Interviewer: How does a nanobody grip a surface of helices and loops where acidic and basic side chains mingle with small hydrophobic patches and exposed backbone? That is the problem posed by this site on a haloacid dehalogenase from Micrococcales.

The target is: MPSRSGRRRTRSPPPPGTVACPTRSACSPGAADVHLLLDLDNTLVDRERAFARWAEGLVAQVGGGPADLAWLLSADADGLTPRRELATRIAERLLPRAAPDHLEQRLLMEHVEHVTCDPTVLAHLRRLRGQGARLTVLTNGTGPQQRAKLERTGLAVLLDAVVISEEVGASKPDPAIFAAALAQAPSDPDTWMIGDHPEADIRGGAAAGLRTGWVSRGRPWPYAEPPTLQAPTLGALLDLLPPSGHSPAR

The starting nanobody is: QVQLQESGGGLVQPGGSLRLSCAASGFTFSLYAMSWVRQAPGEGREWVSYISYGGTRTYYADSVKGRFTIARDNVKNTLYLLMDSLKSDDTAVYYCARIGSNGGSYFSVGAVDVWGQGTQVTVSS

This is the structural model for those sequences.
Amino acid sequence: MPSRSGRRRTRSPPPPGTVACPTRSACSPGAADVHLLLDLDNTLVDRERAFARWAEGLVAQVGGGPADLAWLLSADADGLTPRRELATRIAERLLPRAAPDHLEQRLLMEHVEHVTCDPTVLAHLRRLRGQGARLTVLTNGTGPQQRAKLERTGLAVLLDAVVISEEVGASKPDPAIFAAALAQAPSDPDTWMIGDHPEADIRGGAAAGLRTGWVSRGRPWPYAEPPTLQAPTLGALLDLLPPSGHSPAR
Amino acid sequence: QVQLQESGGGLVQPGGSLRLSCAASGFTFSLYAMSWVRQAPGEGREWVSYISYGGTRTYYADSVKGRFTIARDNVKNTLYLLMDSLKSDDTAVYYCARIGSNGGSYFSVGAVDVWGQGTQVTVSS
Repeated sequence: MPSRSGRRRTRSPPPPGTVACPTRSACSPGAADVHLLLDLDNTLVDRERAFARWAEGLVAQVGGGPADLAWLLSADADGLTPRRELATRIAERLLPRAAPDHLEQRLLMEHVEHVTCDPTVLAHLRRLRGQGARLTVLTNGTGPQQRAKLERTGLAVLLDAVVISEEVGASKPDPAIFAAALAQAPSDPDTWMIGDHPEADIRGGAAAGLRTGWVSRGRPWPYAEPPTLQAPTLGALLDLLPPSGHSPAR
Repeated sequence: QVQLQESGGGLVQPGGSLRLSCAASGFTFSLYAMSWVRQAPGEGREWVSYISYGGTRTYYADSVKGRFTIARDNVKNTLYLLMDSLKSDDTAVYYCARIGSNGGSYFSVGAVDVWGQGTQVTVSS
């Protein structure tokens, strides 16, 4: 488990023989004025795989086969299909005796037990926090579902703020949710929106005046205006972030 | 079966108070944000108030702010609307509403995925 005690430790000043920082910010380490707004699903955690694991279990339980699994994964549409609608379709195809209302509740929460965060992503986040970066999750979803993911994965202790669409009353790409997330930062930091959804995260973040980092997951970028950065994985994207966004003498 | 059942409506004089209740059944109430929506005679439905799943975040339409209070009891699976300082303009059918997934504003009728039957509130004279 990450510990905040290591962040309270001060490093010894460099020995006298090291290069003195001649007041230029370029000698300062870390990401002191960087604020990262981070998408949760398919960015910090692999929801696609978590749902697939849940779906495999369901299909096996009912004696279904590969066609049923493929159908279920397609029908979920990466979480975009309303849970009530998907529950009805699952009941009709796979569980004719199940009440759709019970399936809806299972769909809302049960995949969360399969949610994990890559340990290398956690390590990147700890490094960025140690360098002074502020980390905010900015996610579309329900409060209970998204907070359970953060708690289960250990992400919650690394975050300065959590902004969830249901709790704020607006979803990405609506400017109101970006305004709520930006209000979490006290000053004028270099702010990035990082996520996997081309419209909600990247075009929404760009419209809010943010730098953007797209986690492609191997997909081609679908619009003419590119993100500021892109990479196949979050870890690779975080490695591409420029060193300190500190503006000289502004 | 998912059900929302309102009660507590009635006739009240201007300046009076009412408490509406909504009993929820057939789903895990504490997992869902909820709203009150109203419909005045001959008009469309108007969003009134919204409460987060845990009850810690509340929001109100400008027309009712300061006069209405939304609350929930997740043990009793009940949503409430306390209405004070009632005006003739508050006369409407009031609906308990469960909030579903939404790609836009949650403070809207478009965000509702389950509707109650409605309860009539009449503020007369």

Designer: It has to match shape and charge while satisfying the polar groups it buries. All structures and changes in binding here are computed, and none is confirmed by measurement. Numbering is sequential along each chain, with no antibody scheme.

Interviewer: With the starting nanobody as the reference, what does Ile99Met do in CDR3?

Designer: It ranks lower. A branched side chain becomes a more flexible one, but neither version is placed reliably on the target, so no contact explains the drop.

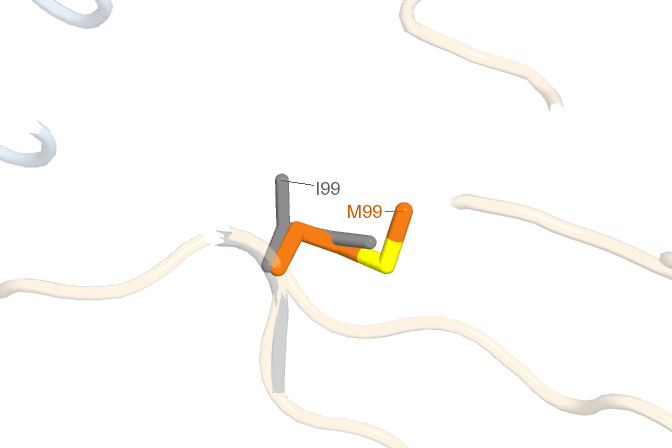
Ile99Met, with the old binder laid onto the new pose; close-ups show old side chains in gray, new ones in orange and any nearby target residues in blue. Dashes in these pictures mark polar contacts in a single prediction; some don't hold up in repeat predictions, and the text doesn't count them.

Interviewer: What about Phe107Leu, further along that loop?

Designer: The modelled interaction gets weaker. Leucine stays hydrophobic but lacks the flat aromatic ring. The ring may matter, though the binding position is uncertain before and after.

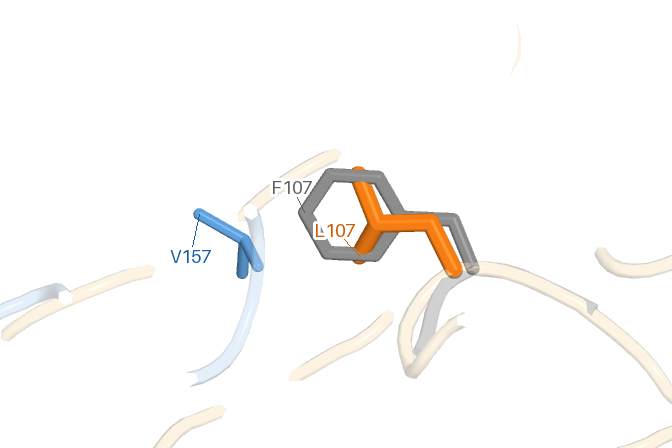
Phe107Leu with target Val157, the old binder laid onto the new pose.

Interviewer: And Tyr106Leu, next door?

Designer: This ranks lower than the reference. Both a ring and a hydroxyl disappear, and without a dependable pose I can't say which loss matters.

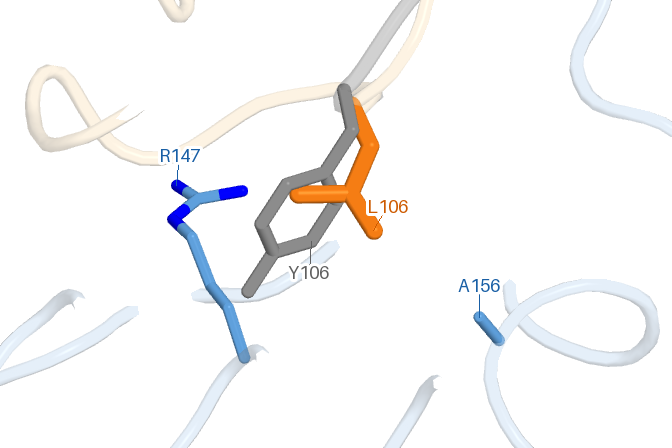
Tyr106Leu with target Arg147 and Ala156, the old binder laid onto the new pose.

Interviewer: How does Tyr32Asn/Arg57His fare, across CDR1 and CDR2?

Designer: The pair ranks lower. One edit removes an aromatic surface and the other most of a positive charge. The contacts remain unresolved, and the trial doesn't separate the two effects.

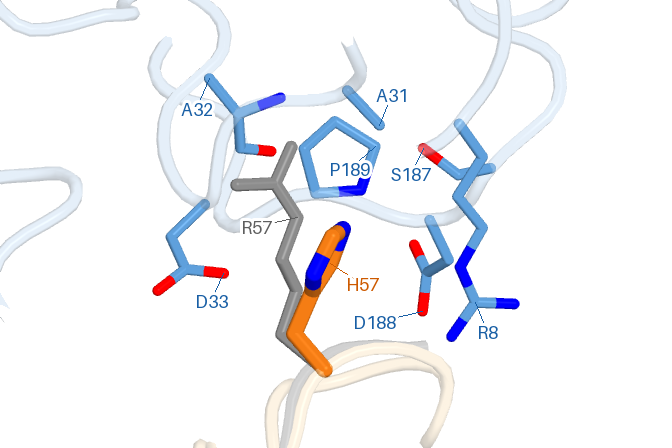
Arg57His with target residues including Asp33 and Asp188, the old binder laid onto the new pose.

Interviewer: What happens with Gly104Ile in CDR3?

Designer: It weakens the modelled interaction. Glycine permits backbone turns that bulky isoleucine resists, so loop strain is plausible, although neither complex is certain enough to show it.

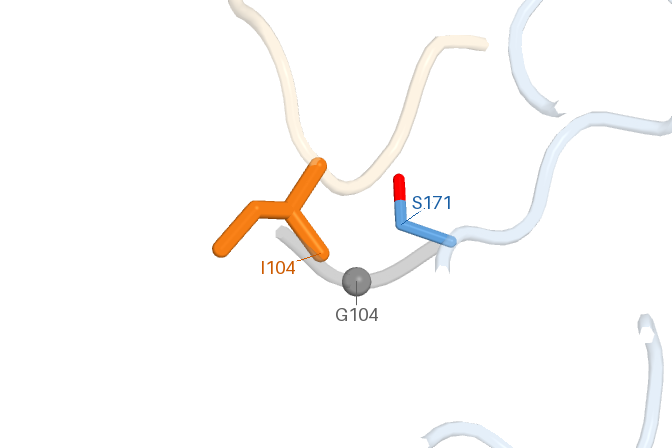
Gly104Ile with target Ser171.

Interviewer: And Leu31Pro in CDR1?

Designer: That variant ranks lower. Proline restricts the backbone and removes its amide hydrogen, which might distort the loop. There are no trustworthy contacts to compare.

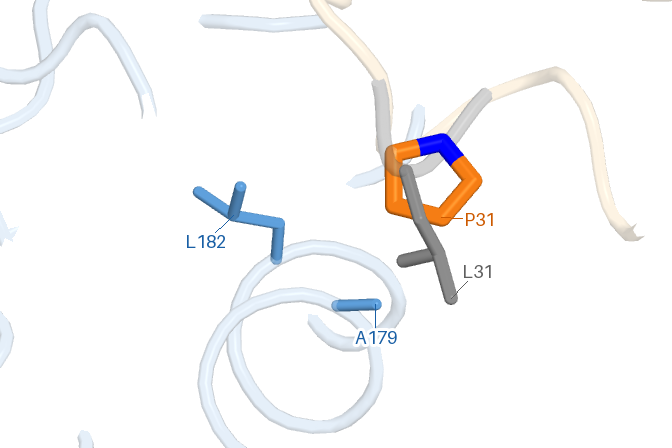
Leu31Pro with target Ala179 and Leu182, the old binder laid onto the new pose.

Interviewer: What comes of Tyr106Phe/Phe107Arg in CDR3?

Designer: The modelled interaction is weaker. Position 106 keeps its ring but loses its hydroxyl, while 107 trades a ring for a positive charge. Either could be responsible, and the binder's placement stays unclear.

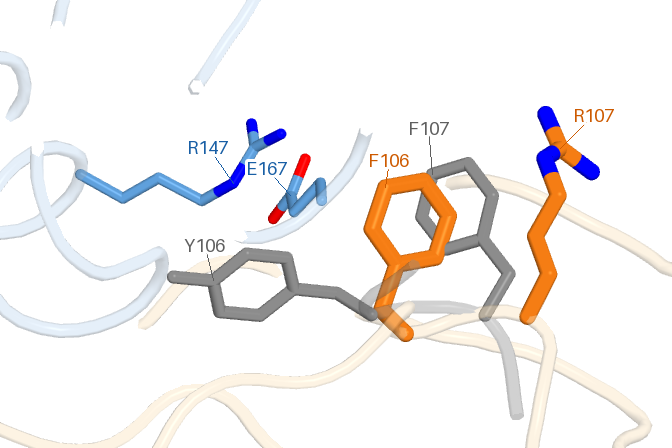
Tyr106Phe/Phe107Arg with target Arg147 and Glu167, the old binder laid onto the new pose.

Interviewer: How about Tyr53His/Tyr106Ile, in CDR2 and CDR3?

Designer: It ranks lower, still with no settled pose. Each variant lacking binder Tyr106 falls behind, suggesting that tyrosine suits the position, though only Tyr106Leu tests it alone.

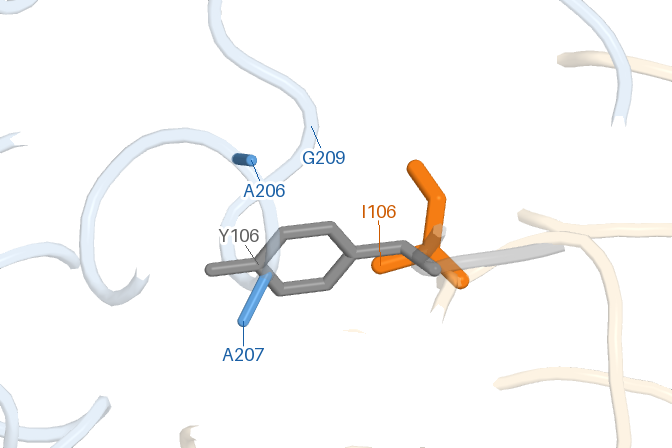
Tyr106Ile with target Ala206, Ala207 and Gly209, the old binder laid onto the new pose.

Interviewer: What does Ser105Asp do in CDR3?

Designer: The modelled interaction gets weaker. A small neutral side chain becomes larger and negatively charged, but the geometry is too uncertain to implicate size or charge.

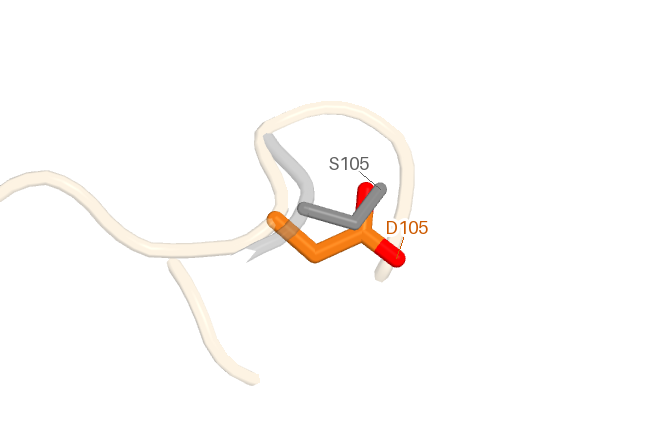
Ser105Asp, the old binder laid onto the new pose, with no target residue close enough to draw.

Interviewer: And Gly26Tyr/Gly110Glu, in CDR1 and CDR3?

Designer: This ranks far higher and becomes the reference, so both edits carry forward. The binder now has a credible position on the target, yet neither Tyr26 nor Glu110 makes a consistent contact with it. Replacing glycines may narrow the loops' range of shapes toward one that fits. That is an inference, and neither edit can take the credit alone.

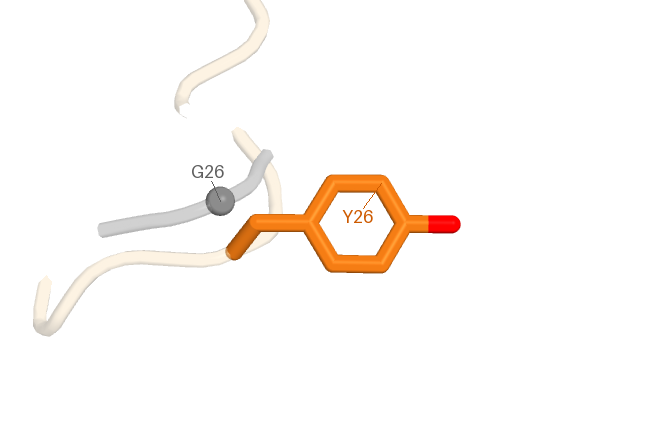
Gly26Tyr, with no target residue close enough to draw.

Interviewer: From that reference, what does Tyr53His do by itself?

Designer: It ranks far lower. In the reference, this CDR2 tyrosine rests against target Gly143, Pro144 and Glu167; with histidine, the complex is no longer reliably defined. A broad ring suits the shallow surface that glycine and proline offer, and the smaller, more polar histidine probably covers it less well.

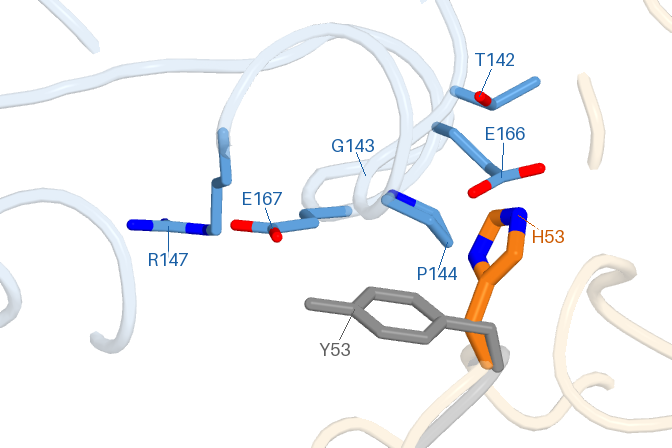
Tyr53His laid onto the earlier design's pose, with target residues including Gly143, Pro144 and Glu167.

Interviewer: What about Leu31Trp/Arg98Lys, in CDR1 and CDR3?

Designer: The modelled interaction becomes much weaker. Beforehand, binder Leu31 sits against target Pro144, and binder Arg98 forms a salt bridge with target Glu104 despite lying near the target's positive Arg84. Afterward, no pose is dependable. Tryptophan may crowd the proline, or lysine may fail to reproduce arginine's reach and hydrogen bonding; the trial can't distinguish these.

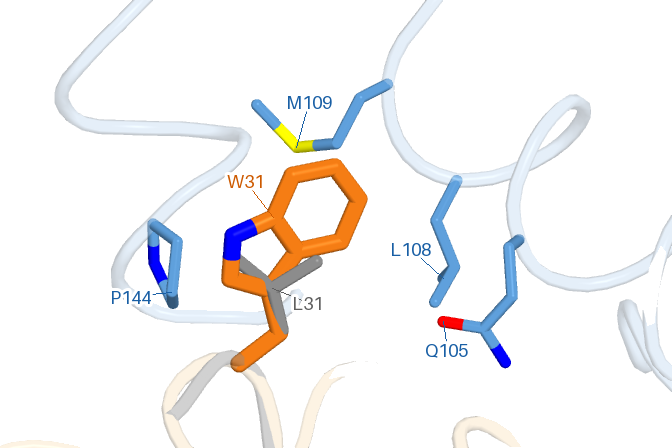
Leu31Trp laid onto the earlier design's pose, with target Gln105, Leu108, Met109 and Pro144.

Interviewer: How does Ser108Thr fare in CDR3?

Designer: It ranks higher and joins the reference. Neither serine nor threonine touches the target steadily, but binder Tyr106 gains a hydrogen bond to target Ser171. Threonine keeps the hydroxyl and adds a methyl branch, which may steady the loop and orient that tyrosine.

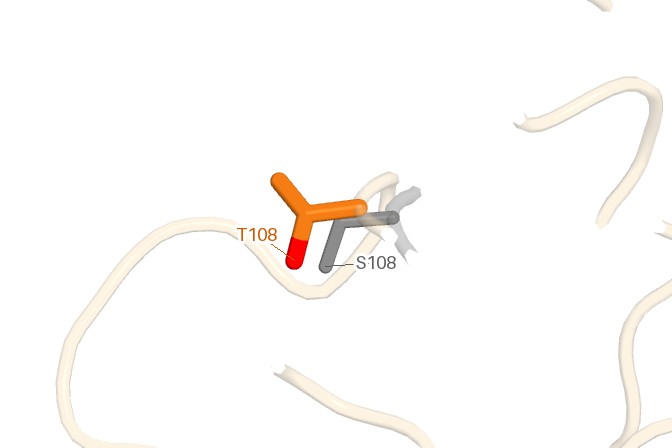
Ser108Thr, with no target residue close enough to draw.

Interviewer: And Ser105Asn, in the same loop?

Designer: The modelled interaction weakens, so serine stays. Serine grazes target Gly169, Ala170 and Asp174, whereas asparagine brushes only Gly169. A backbone hydrogen bond linking binder Asn102 to target Ser171 also disappears. Since aspartate ranks lower here too, extra bulk is a likelier shared cause than charge.

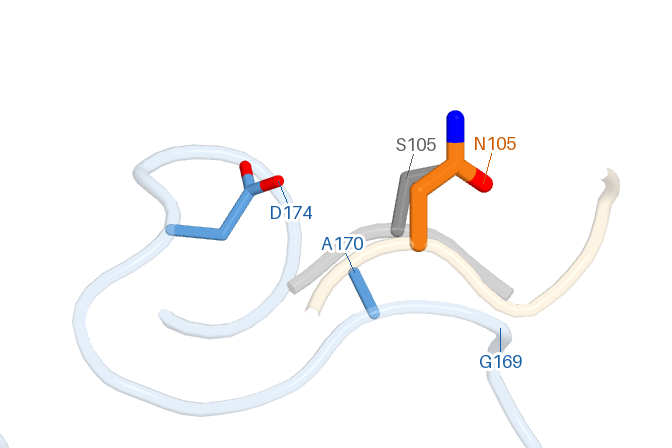
Ser105Asn with target Gly169, Ala170 and Asp174.

Interviewer: What happens with Gly54Asp in CDR2?

Designer: The modelled interaction gets stronger, and the edit is kept. Neither residue holds a lasting contact with the target, so contacts don't explain the gain. Aspartate might influence loop shape beside binder Tyr53, or act through longer-range electrostatics.

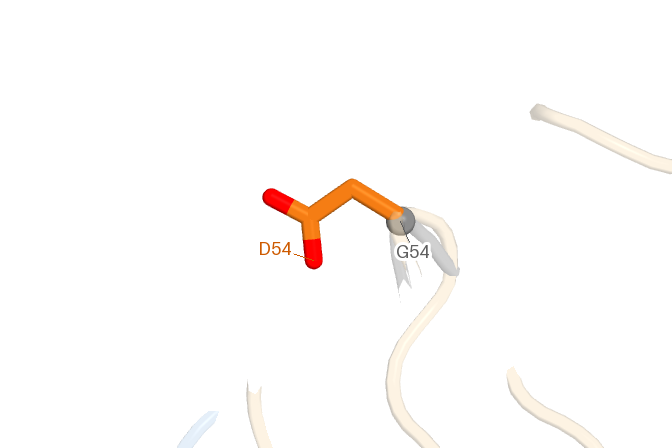
Gly54Asp, with no target residue close enough to draw.

Interviewer: Which design ranks highest overall?

Designer: The one carrying Gly26Tyr/Gly54Asp/Ser108Thr/Gly110Glu, which ranks far above the start and has a confidently predicted interface.

Its sequence is: QVQLQESGGGLVQPGGSLRLSCAASYFTFSLYAMSWVRQAPGEGREWVSYISYDGTRTYYADSVKGRFTIARDNVKNTLYLLMDSLKSDDTAVYYCARIGSNGGSYFTVEAVDVWGQGTQVTVSS

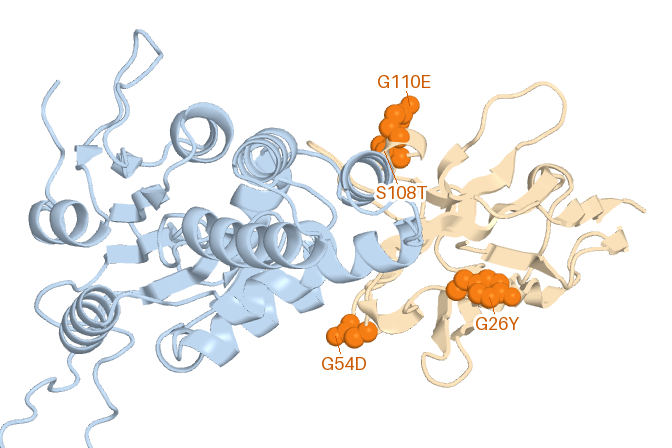
The whole final complex, with the target pale blue, the binder pale orange and side chains that differ from the start as orange spheres.

Interviewer: So what does this target want from a binder?

Designer: The predictions favor a CDR3 that follows the target from Ser165 to Ser171. Binder Tyr106 is central, lying along that stretch and hydrogen bonding to both serines and the Gly169 backbone. Binder Phe107 covers target Gly169, while binder Asn102 and Gly104 make backbone hydrogen bonds with target Ser171. That suggests aromatic rings at 106 and 107, with small residues at 104 and 105.

In CDR2, they favor Tyr53 against target Gly143 and Pro144. Binder Tyr50 and Tyr59 hydrogen bond to the backbone of target Glu166 and Glu167, respectively. In CDR1, Leu31 and Tyr32 supply hydrophobic surface for target Pro144 and Leu108. Arginines meet the acids, with binder Arg57 pairing with target Glu167 and binder Arg98 with target Glu104.

The rankings argue against shrinking the binder's rings at 53, 106 and 107 or enlarging 104 and 105. They favor keeping those contacts while adjusting loop positions that don't steadily touch the target: Tyr26 together with Glu110, plus Thr108 and Asp54.